# Binding the tryptophan face of a TIR domain: a design review

The most distinctive feature of this site is an exposed tryptophan. It sits among other nonpolar side chains, with lysines around the edge, so a binder must cover a greasy surface while answering positive charge. The target is a TIR domain-containing protein from Flavobacteriales, and the sequence used may be only one domain of it.

Target sequence: MSLITKDLLSRVTNYRKVNFSKELDTPEILNESFSINKKYDIFLSHSYLDKDEIASLKIYLEDFGFSVYIDWIEDYQLNRNSVTKETAKIIKYRMQNCKSLVYAFSRNSSLSKWMPWELGYFDGYKGLVAVLPISDYESDNFSGSEYLGIYPYITQNKIEGTDNYKLWIRENLNKYVMMDYWLTGTDPILRI

The starting binder was a small helical protein of 84 residues.

Starting binder sequence: GEEDDEEFYEHMKRSFKAIDLFWKFSVKQKKKVFKSLPKEKVDIDEDDDEIDGMDEDELIHLFLRLFIRYQKAMAEAVEEVANQ

The predicted pose of the binder on its target:
């Protein structure tokens, strides 16, 4: 079991560049009115990640079979003091059309000041919420205090006895569920 | 519906303004926000002595943690301090 690392994300980008066309040059900016009915598995919120890291993370998650909508709230004029009715409606629709919110952040960075609103709203709307700490090391230790401690976190690990990697929604070392099942409504399960 | 859209807009606008105000508050103002919280609406473990001992980063983390669960009450507390 390990946290997702910056090194892992860099390898995802390099693999795609070597073996496929360069899909990551221009991630799609929020397609507002034309995509009102699209459904996604993951509303990917993020802080302190550059554009290449965000794109690599999207590809990484898609390689596990999940559809991903990237949250560009900081790129819209929805900065700290500039909320319009039009942009608010788009964000509302996008949040409501995603099964889950995944908040990705670097373990070594401060929390985004906009993140509490996104997390609180999505949680209150009865959506699924998880955090995705991006680490410098493959550590299985995760303190929830600096990352709010309220939500489960995402790790990767092989299915025992196989070479098949899966994403896991984890409350602690003993309480977890495969992300595929979590997205269908299964809570993390205590393993004794 | 349009009522849900307007409610979401007002909630988002209020929340973003409250967060921005809190960020700009002095340490003294930040501490005042927590000390004035209604205990019946906000379940806060930290007492006044613990809050007085916090630095700015600790106050910001406490605000973020509480804002997740108590967005309206926290926005109201920030607004009250801003109007003093």

The tryptophan is W117 of the target. W114, P116 and L119 lie near it, Y121 and Y147 add aromatic surface, and K85, K89, K92 and K113 supply the charge. In the starting model, the binder's helix 1 ran across W117 and the lysines, while helices 4 and 5 covered P116, L119 and W117. Structures and outcomes here were all computed; none was measured, and whether any design really binds is unknown.

## E6D and F16I

Both mutations were in helix 1 of the binder. E6 formed a salt bridge with target K85. F16 packed against I73, V83, W114 and W117.

Predicted affinity rose, and this double mutant became the reference. D6 kept the salt bridge to K85. I16 stayed against W114 and W117, gave up I73 and V83, and gained K113. A branched nonpolar side chain probably still suited the tryptophans, but the two mutations were not separated, so neither can be credited alone.

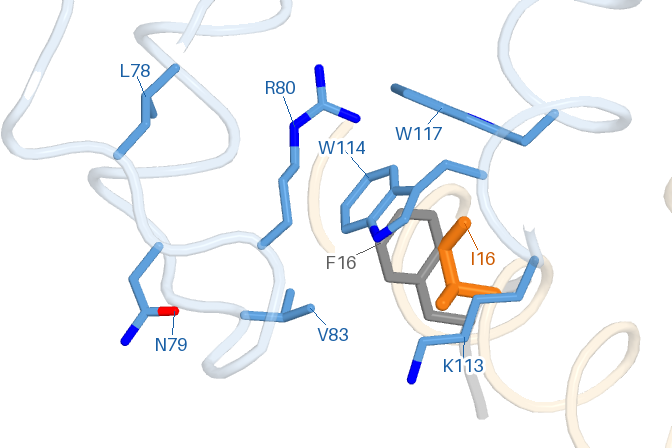
F16I, with the old side chain in gray, the new one in orange and target residues L78, N79, R80, V83, K113, W114 and W117 in blue. Throughout, dashed lines are the polar contacts of just the one model drawn; some don't hold up in repeat predictions, and the text doesn't count them.

## I60K

I60, in helix 4 of the binder, packed against target L111. The mutation replaced a nonpolar side chain with a longer, positively charged one.

Predicted binding was weaker, and the reference stayed in place. K60 made no lasting contact with the target. The likely reason is the loss of a nonpolar partner for L111, which a charged lysine would not readily replace.

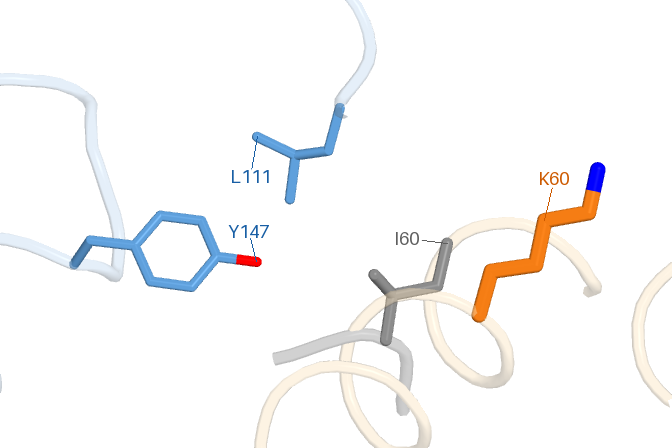
I60K, shown with target residues L111 and Y147.

## D57E

D57, also in helix 4, had no steady contact with the target. The mutation kept the negative charge and lengthened the side chain slightly.

It was predicted to be harmless: affinity was about level with the reference, which was retained. E57 did not reach the target steadily either. The unchanged charge and the lack of contact probably explain the small effect.

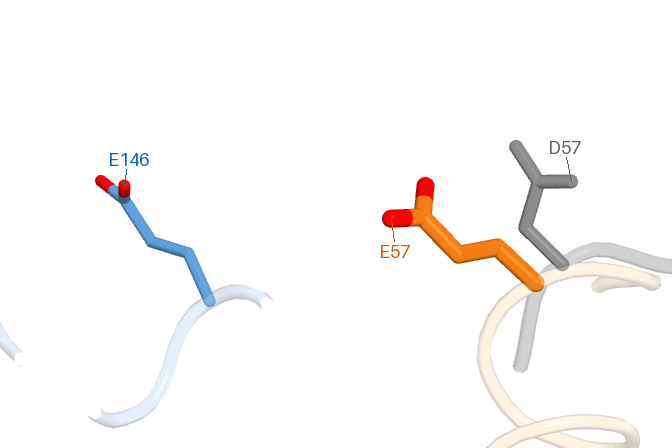
D57E, shown with target residue E146.

## W23Y

W23, in helix 1 of the binder, packed against target L111, K113 and P116. Tyrosine is a smaller aromatic residue with a hydroxyl group.

Predicted affinity barely moved, so the mutation was not carried forward. Y23 kept L111 and K113, lost P116 and added S112; its side chain also hydrogen-bonded to the backbone of S110 and S112. The new polar contacts may have offset the smaller nonpolar surface.

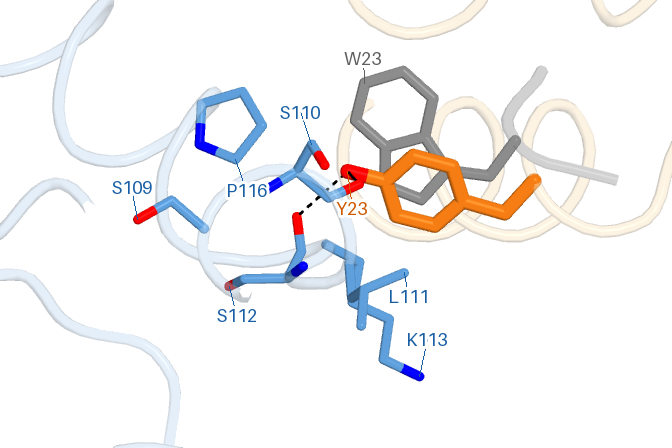
W23Y, shown with target residues S109, S110, L111, S112, K113 and P116.

## H11I

H11, in helix 1, made only a light contact with target W117. The mutation exchanged a polar aromatic ring for a branched nonpolar chain.

Predicted affinity fell, and the reference was unchanged. I11 had no steady contact with the target. Losing the ring's slight contact with W117 may have contributed, though so small a contact is thin evidence for the drop.

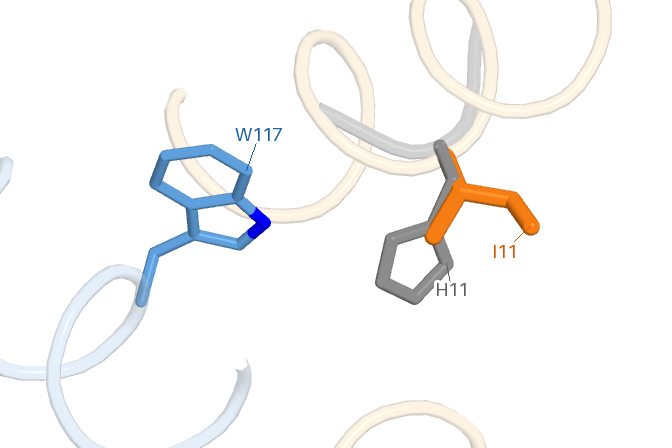
H11I, shown with target residue W117.

## S15Q, W23Y and Q71M

This triple mutant changed two residues in helix 1 and one in helix 5. S15 packed against target W117. W23 touched L111, K113 and P116, as before. Q71 made slight contacts with W117, G120 and Y121.

Predicted binding was stronger, and all three mutations were carried into the new reference. Q15 packed against W117 and hydrogen-bonded to it. Y23 packed against L111, S112 and K113, with a side-chain hydrogen bond to the backbone of S112. M71 packed more firmly on W117 and G120. Since W23Y alone had made little difference, the gain probably depended on S15Q, Q71M or the combination; fuller coverage of W117 is a plausible reason.

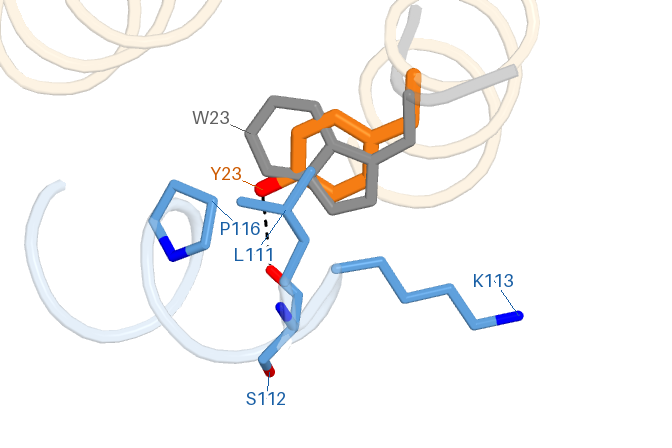
W23Y in the triple mutant, shown with target residues L111, S112, K113 and P116.

## L64S

L64, in helix 4 of the binder, packed against target P116 and Y147. Serine is smaller and polar.

Predicted affinity fell sharply, and the reference stood. S64 still touched Y147 but lost P116. D20 regained a salt bridge with K113 in this mutant, yet that did not rescue the prediction. The likely cause is the loss of nonpolar bulk between the helix and the target.

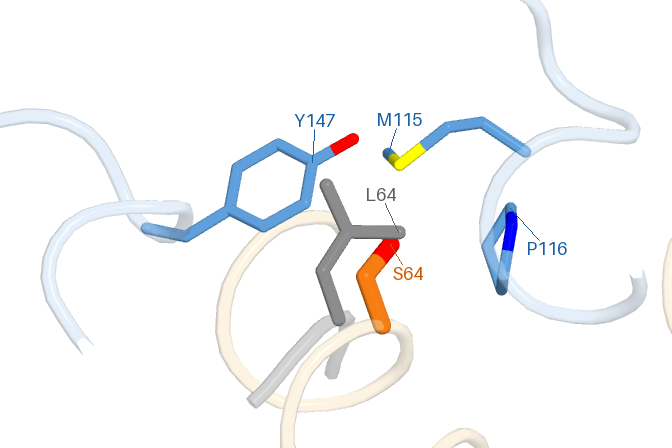
L64S, shown with target residues M115, P116 and Y147.

## Q15A, I19V and M71L

These three mutations fell at positions facing W117. Q15 packed against it and hydrogen-bonded to it, I19 packed against K113, P116 and W117, and M71 packed against W117 and G120.

The combination was predicted to be strongly harmful and was not kept. A15 still touched W117 but could not form the side-chain hydrogen bond. V19 held K113 and P116 but lost W117, and L71 only grazed W117. Weaker coverage of that tryptophan is a reasonable explanation, although the share of each mutation is unknown.

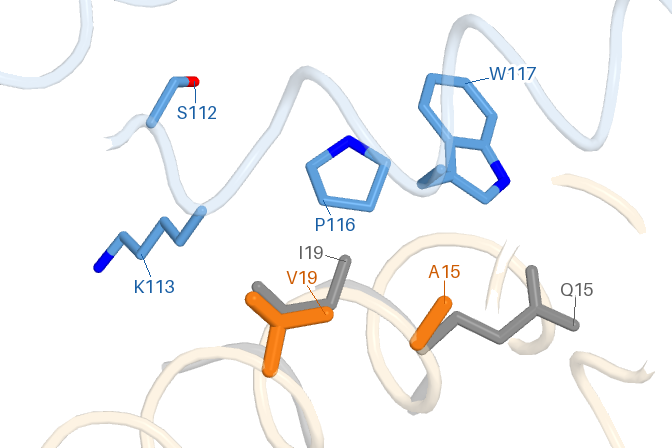
Q15A and I19V, shown with target residues S112, K113, P116 and W117.

## A73V

A73, in helix 5 of the binder, made no steady contact with the target. Valine is larger and branched, but equally nonpolar.

Predicted affinity rose, and A73V joined the reference. V73 did not touch the target either. Elsewhere in the binder, F67 gained contact with W117 and I68 with Y147. Those shifts accompanied the improvement, but the contacts do not show how residue 73 caused it.

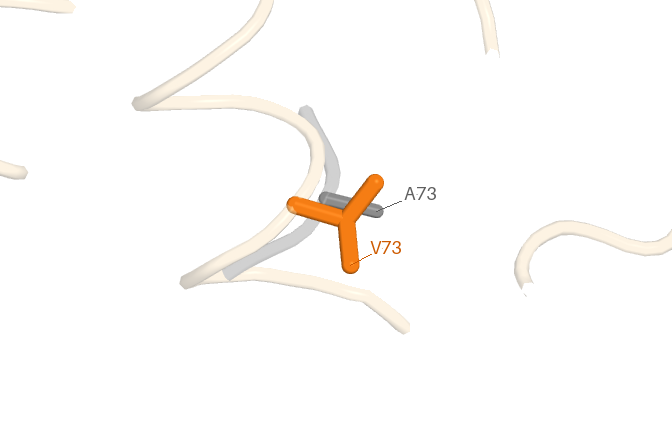
A73V, with no target residue close enough to be drawn.

## F8H, Q15N and H61M

F8, in helix 1, packed against target A88, K92, W117 and Y121. Q15 packed against W117 and hydrogen-bonded to it. H61, in helix 4, packed against Y147.

Predicted binding was far weaker, so the reference did not change. The model gave no reliable placement for this mutant, leaving its new contacts unknown. Putting a more polar ring in place of F8 may have hurt, but the three mutations were made together and cannot be ranked.

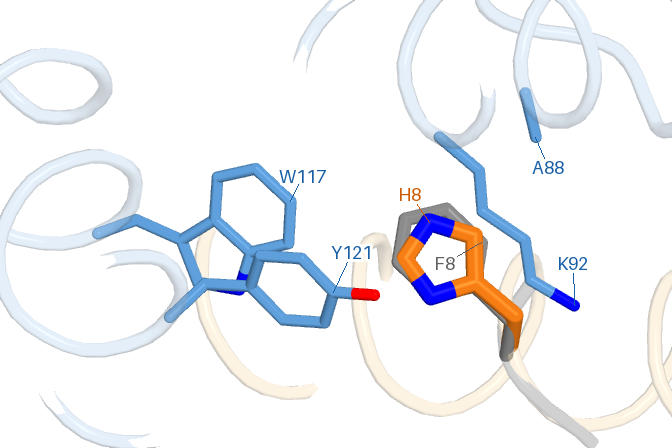
F8H laid onto the earlier design's pose, shown with target residues A88, K92, W117 and Y121.

## D20S

D20, in helix 1 of the binder, packed against target K113. The mutation removed its negative charge and shortened the side chain.

Predicted affinity was lower, and D20 was retained. S20 made only marginal contact with K113. F67 also moved from W117 to P116, and I68 from Y147 to Y151. Loss of a favorable charge beside the lysine is the simplest likely reason.

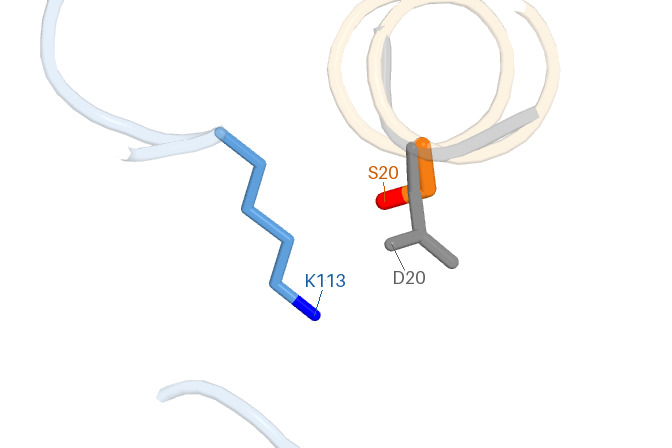
D20S, shown with target residue K113.

## Y9E

Y9, in helix 1, packed against target V83, T84, K85 and A88, and its side chain hydrogen-bonded to the backbone of V83. Glutamate brought a negative charge and no aromatic ring.

The mutation was predicted to be severely harmful, and the reference remained. No trustworthy placement emerged, so any new contacts are unknown. The nearby lysine evidently did not make up for the change in the prediction; loss of the ring's nonpolar surface probably mattered more.

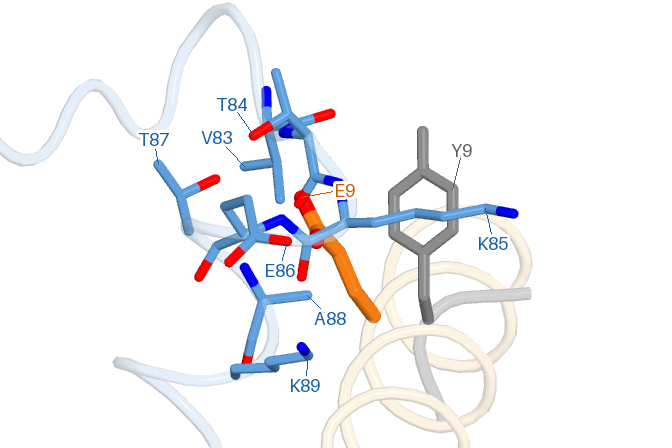
Y9E laid onto the earlier design's pose, shown with target residues V83, T84, K85, E86, T87, A88 and K89.

## I68E

I68, in helix 4 of the binder, packed against target L119, G120 and Y147. The mutation put a charged side chain in a largely nonpolar setting.

Predicted affinity dropped steeply, and I68 was kept. The mutant's position on the target could not be modelled reliably. A negative charge was probably a poor substitute for nonpolar contact here.

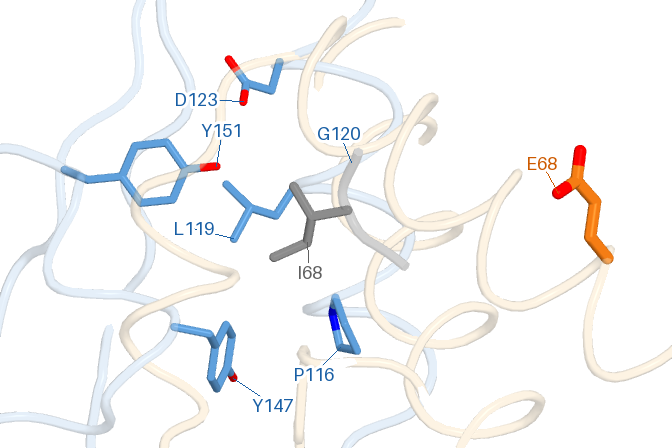
I68E laid onto the earlier design's pose, shown with target residues P116, L119, G120, D123, Y147 and Y151.

## F8L and R65F

F8 still packed against target A88, K92, W117 and Y121. R65, in helix 4, packed against Y147.

This double mutant had much lower predicted affinity and was set aside. L8 kept K92 and Y121 but lost A88 and W117, while F65 stayed on Y147. D5 lost its hydrogen bond to Y93, and F67 lost W117. Leucine's lack of an aromatic ring may explain part of the decline, but R65F was not tested separately.

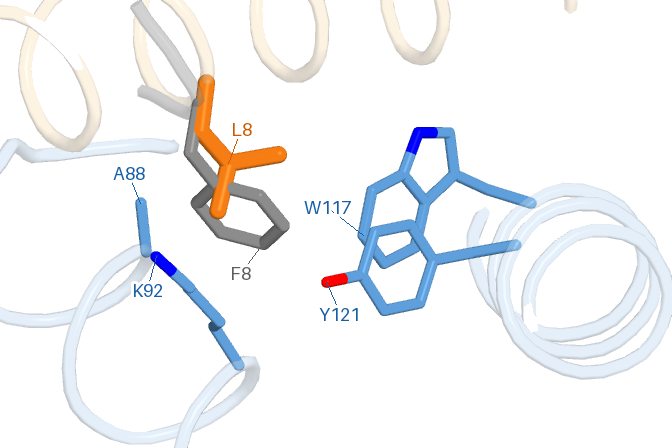
F8L, shown with target residues A88, K92, W117 and Y121.

## F8Y

Here F8 alone was changed, from the same four contacts: A88, K92, W117 and Y121. Tyrosine kept the aromatic ring and added a hydroxyl group.

Predicted binding was weaker, so F8 stayed. Y8 kept all four contacts, and its side chain gained a hydrogen bond to the backbone of A88. D5 again lost its hydrogen bond to Y93, and F67 moved from W117 to P116. The added polarity may have carried a cost, but the contacts at residue 8 do not explain the fall.

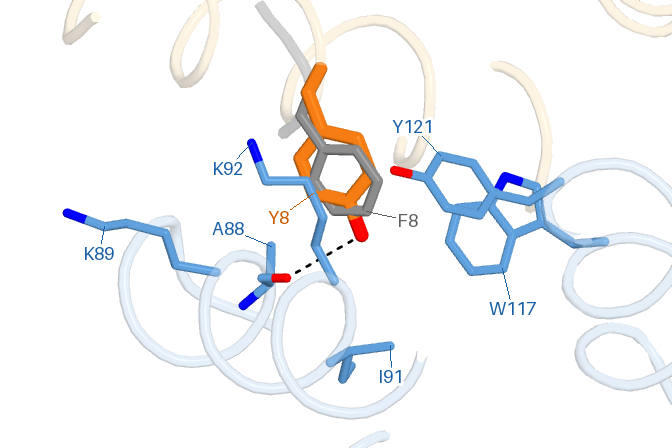
F8Y, shown with target residues A88, K89, I91, K92, W117 and Y121.

## The best design

The best design was the reference carrying E6D, F16I, S15Q, W23Y, Q71M and A73V. Its predicted affinity was far higher than that of the starting binder, and its modelled interface was confident.

Final binder sequence: GEEDDDEFYEHMKRQIKAIDLFYKFSVKQKKKVFKSLPKEKVDIDEDDDEIDGMDEDELIHLFLRLFIRYMKVMAEAVEEVANQ

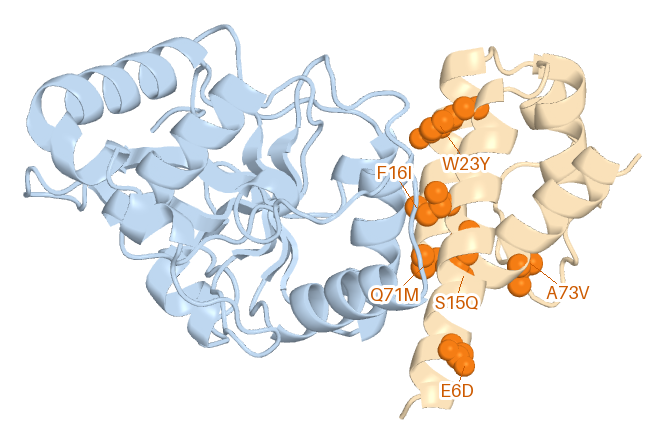
The whole final complex, with the target in pale blue, the binder in pale orange and the side chains that differ from the start as orange spheres.

## What this target wants from a binder

The predictions favor a nonpolar core around W117, with negative charge toward the lysines. At binder position 8 they favor phenylalanine: tyrosine alone was worse, and histidine and leucine appeared only in failing combinations. Y9 should keep its aromatic ring near V83 and A88. L64 and I68 should stay nonpolar against P116, L119 and Y147, and I60 is better left nonpolar than made lysine.

Around W117, Q15, I16, I19 and M71 form the favored set, though their individual contributions remain unresolved. Position 23 tolerates tryptophan or tyrosine. D20 suits K113, while D5 and D6 form modelled salt bridges with K92 and K85; of these three, only the loss of charge at D20 was tested. A73V is worth keeping, even without a contact to explain it.

The changes to avoid are charged residues in the nonpolar patches and small polar ones at position 64. An added hydrogen bond is not enough by itself: F8Y gained one and was still predicted to bind less well.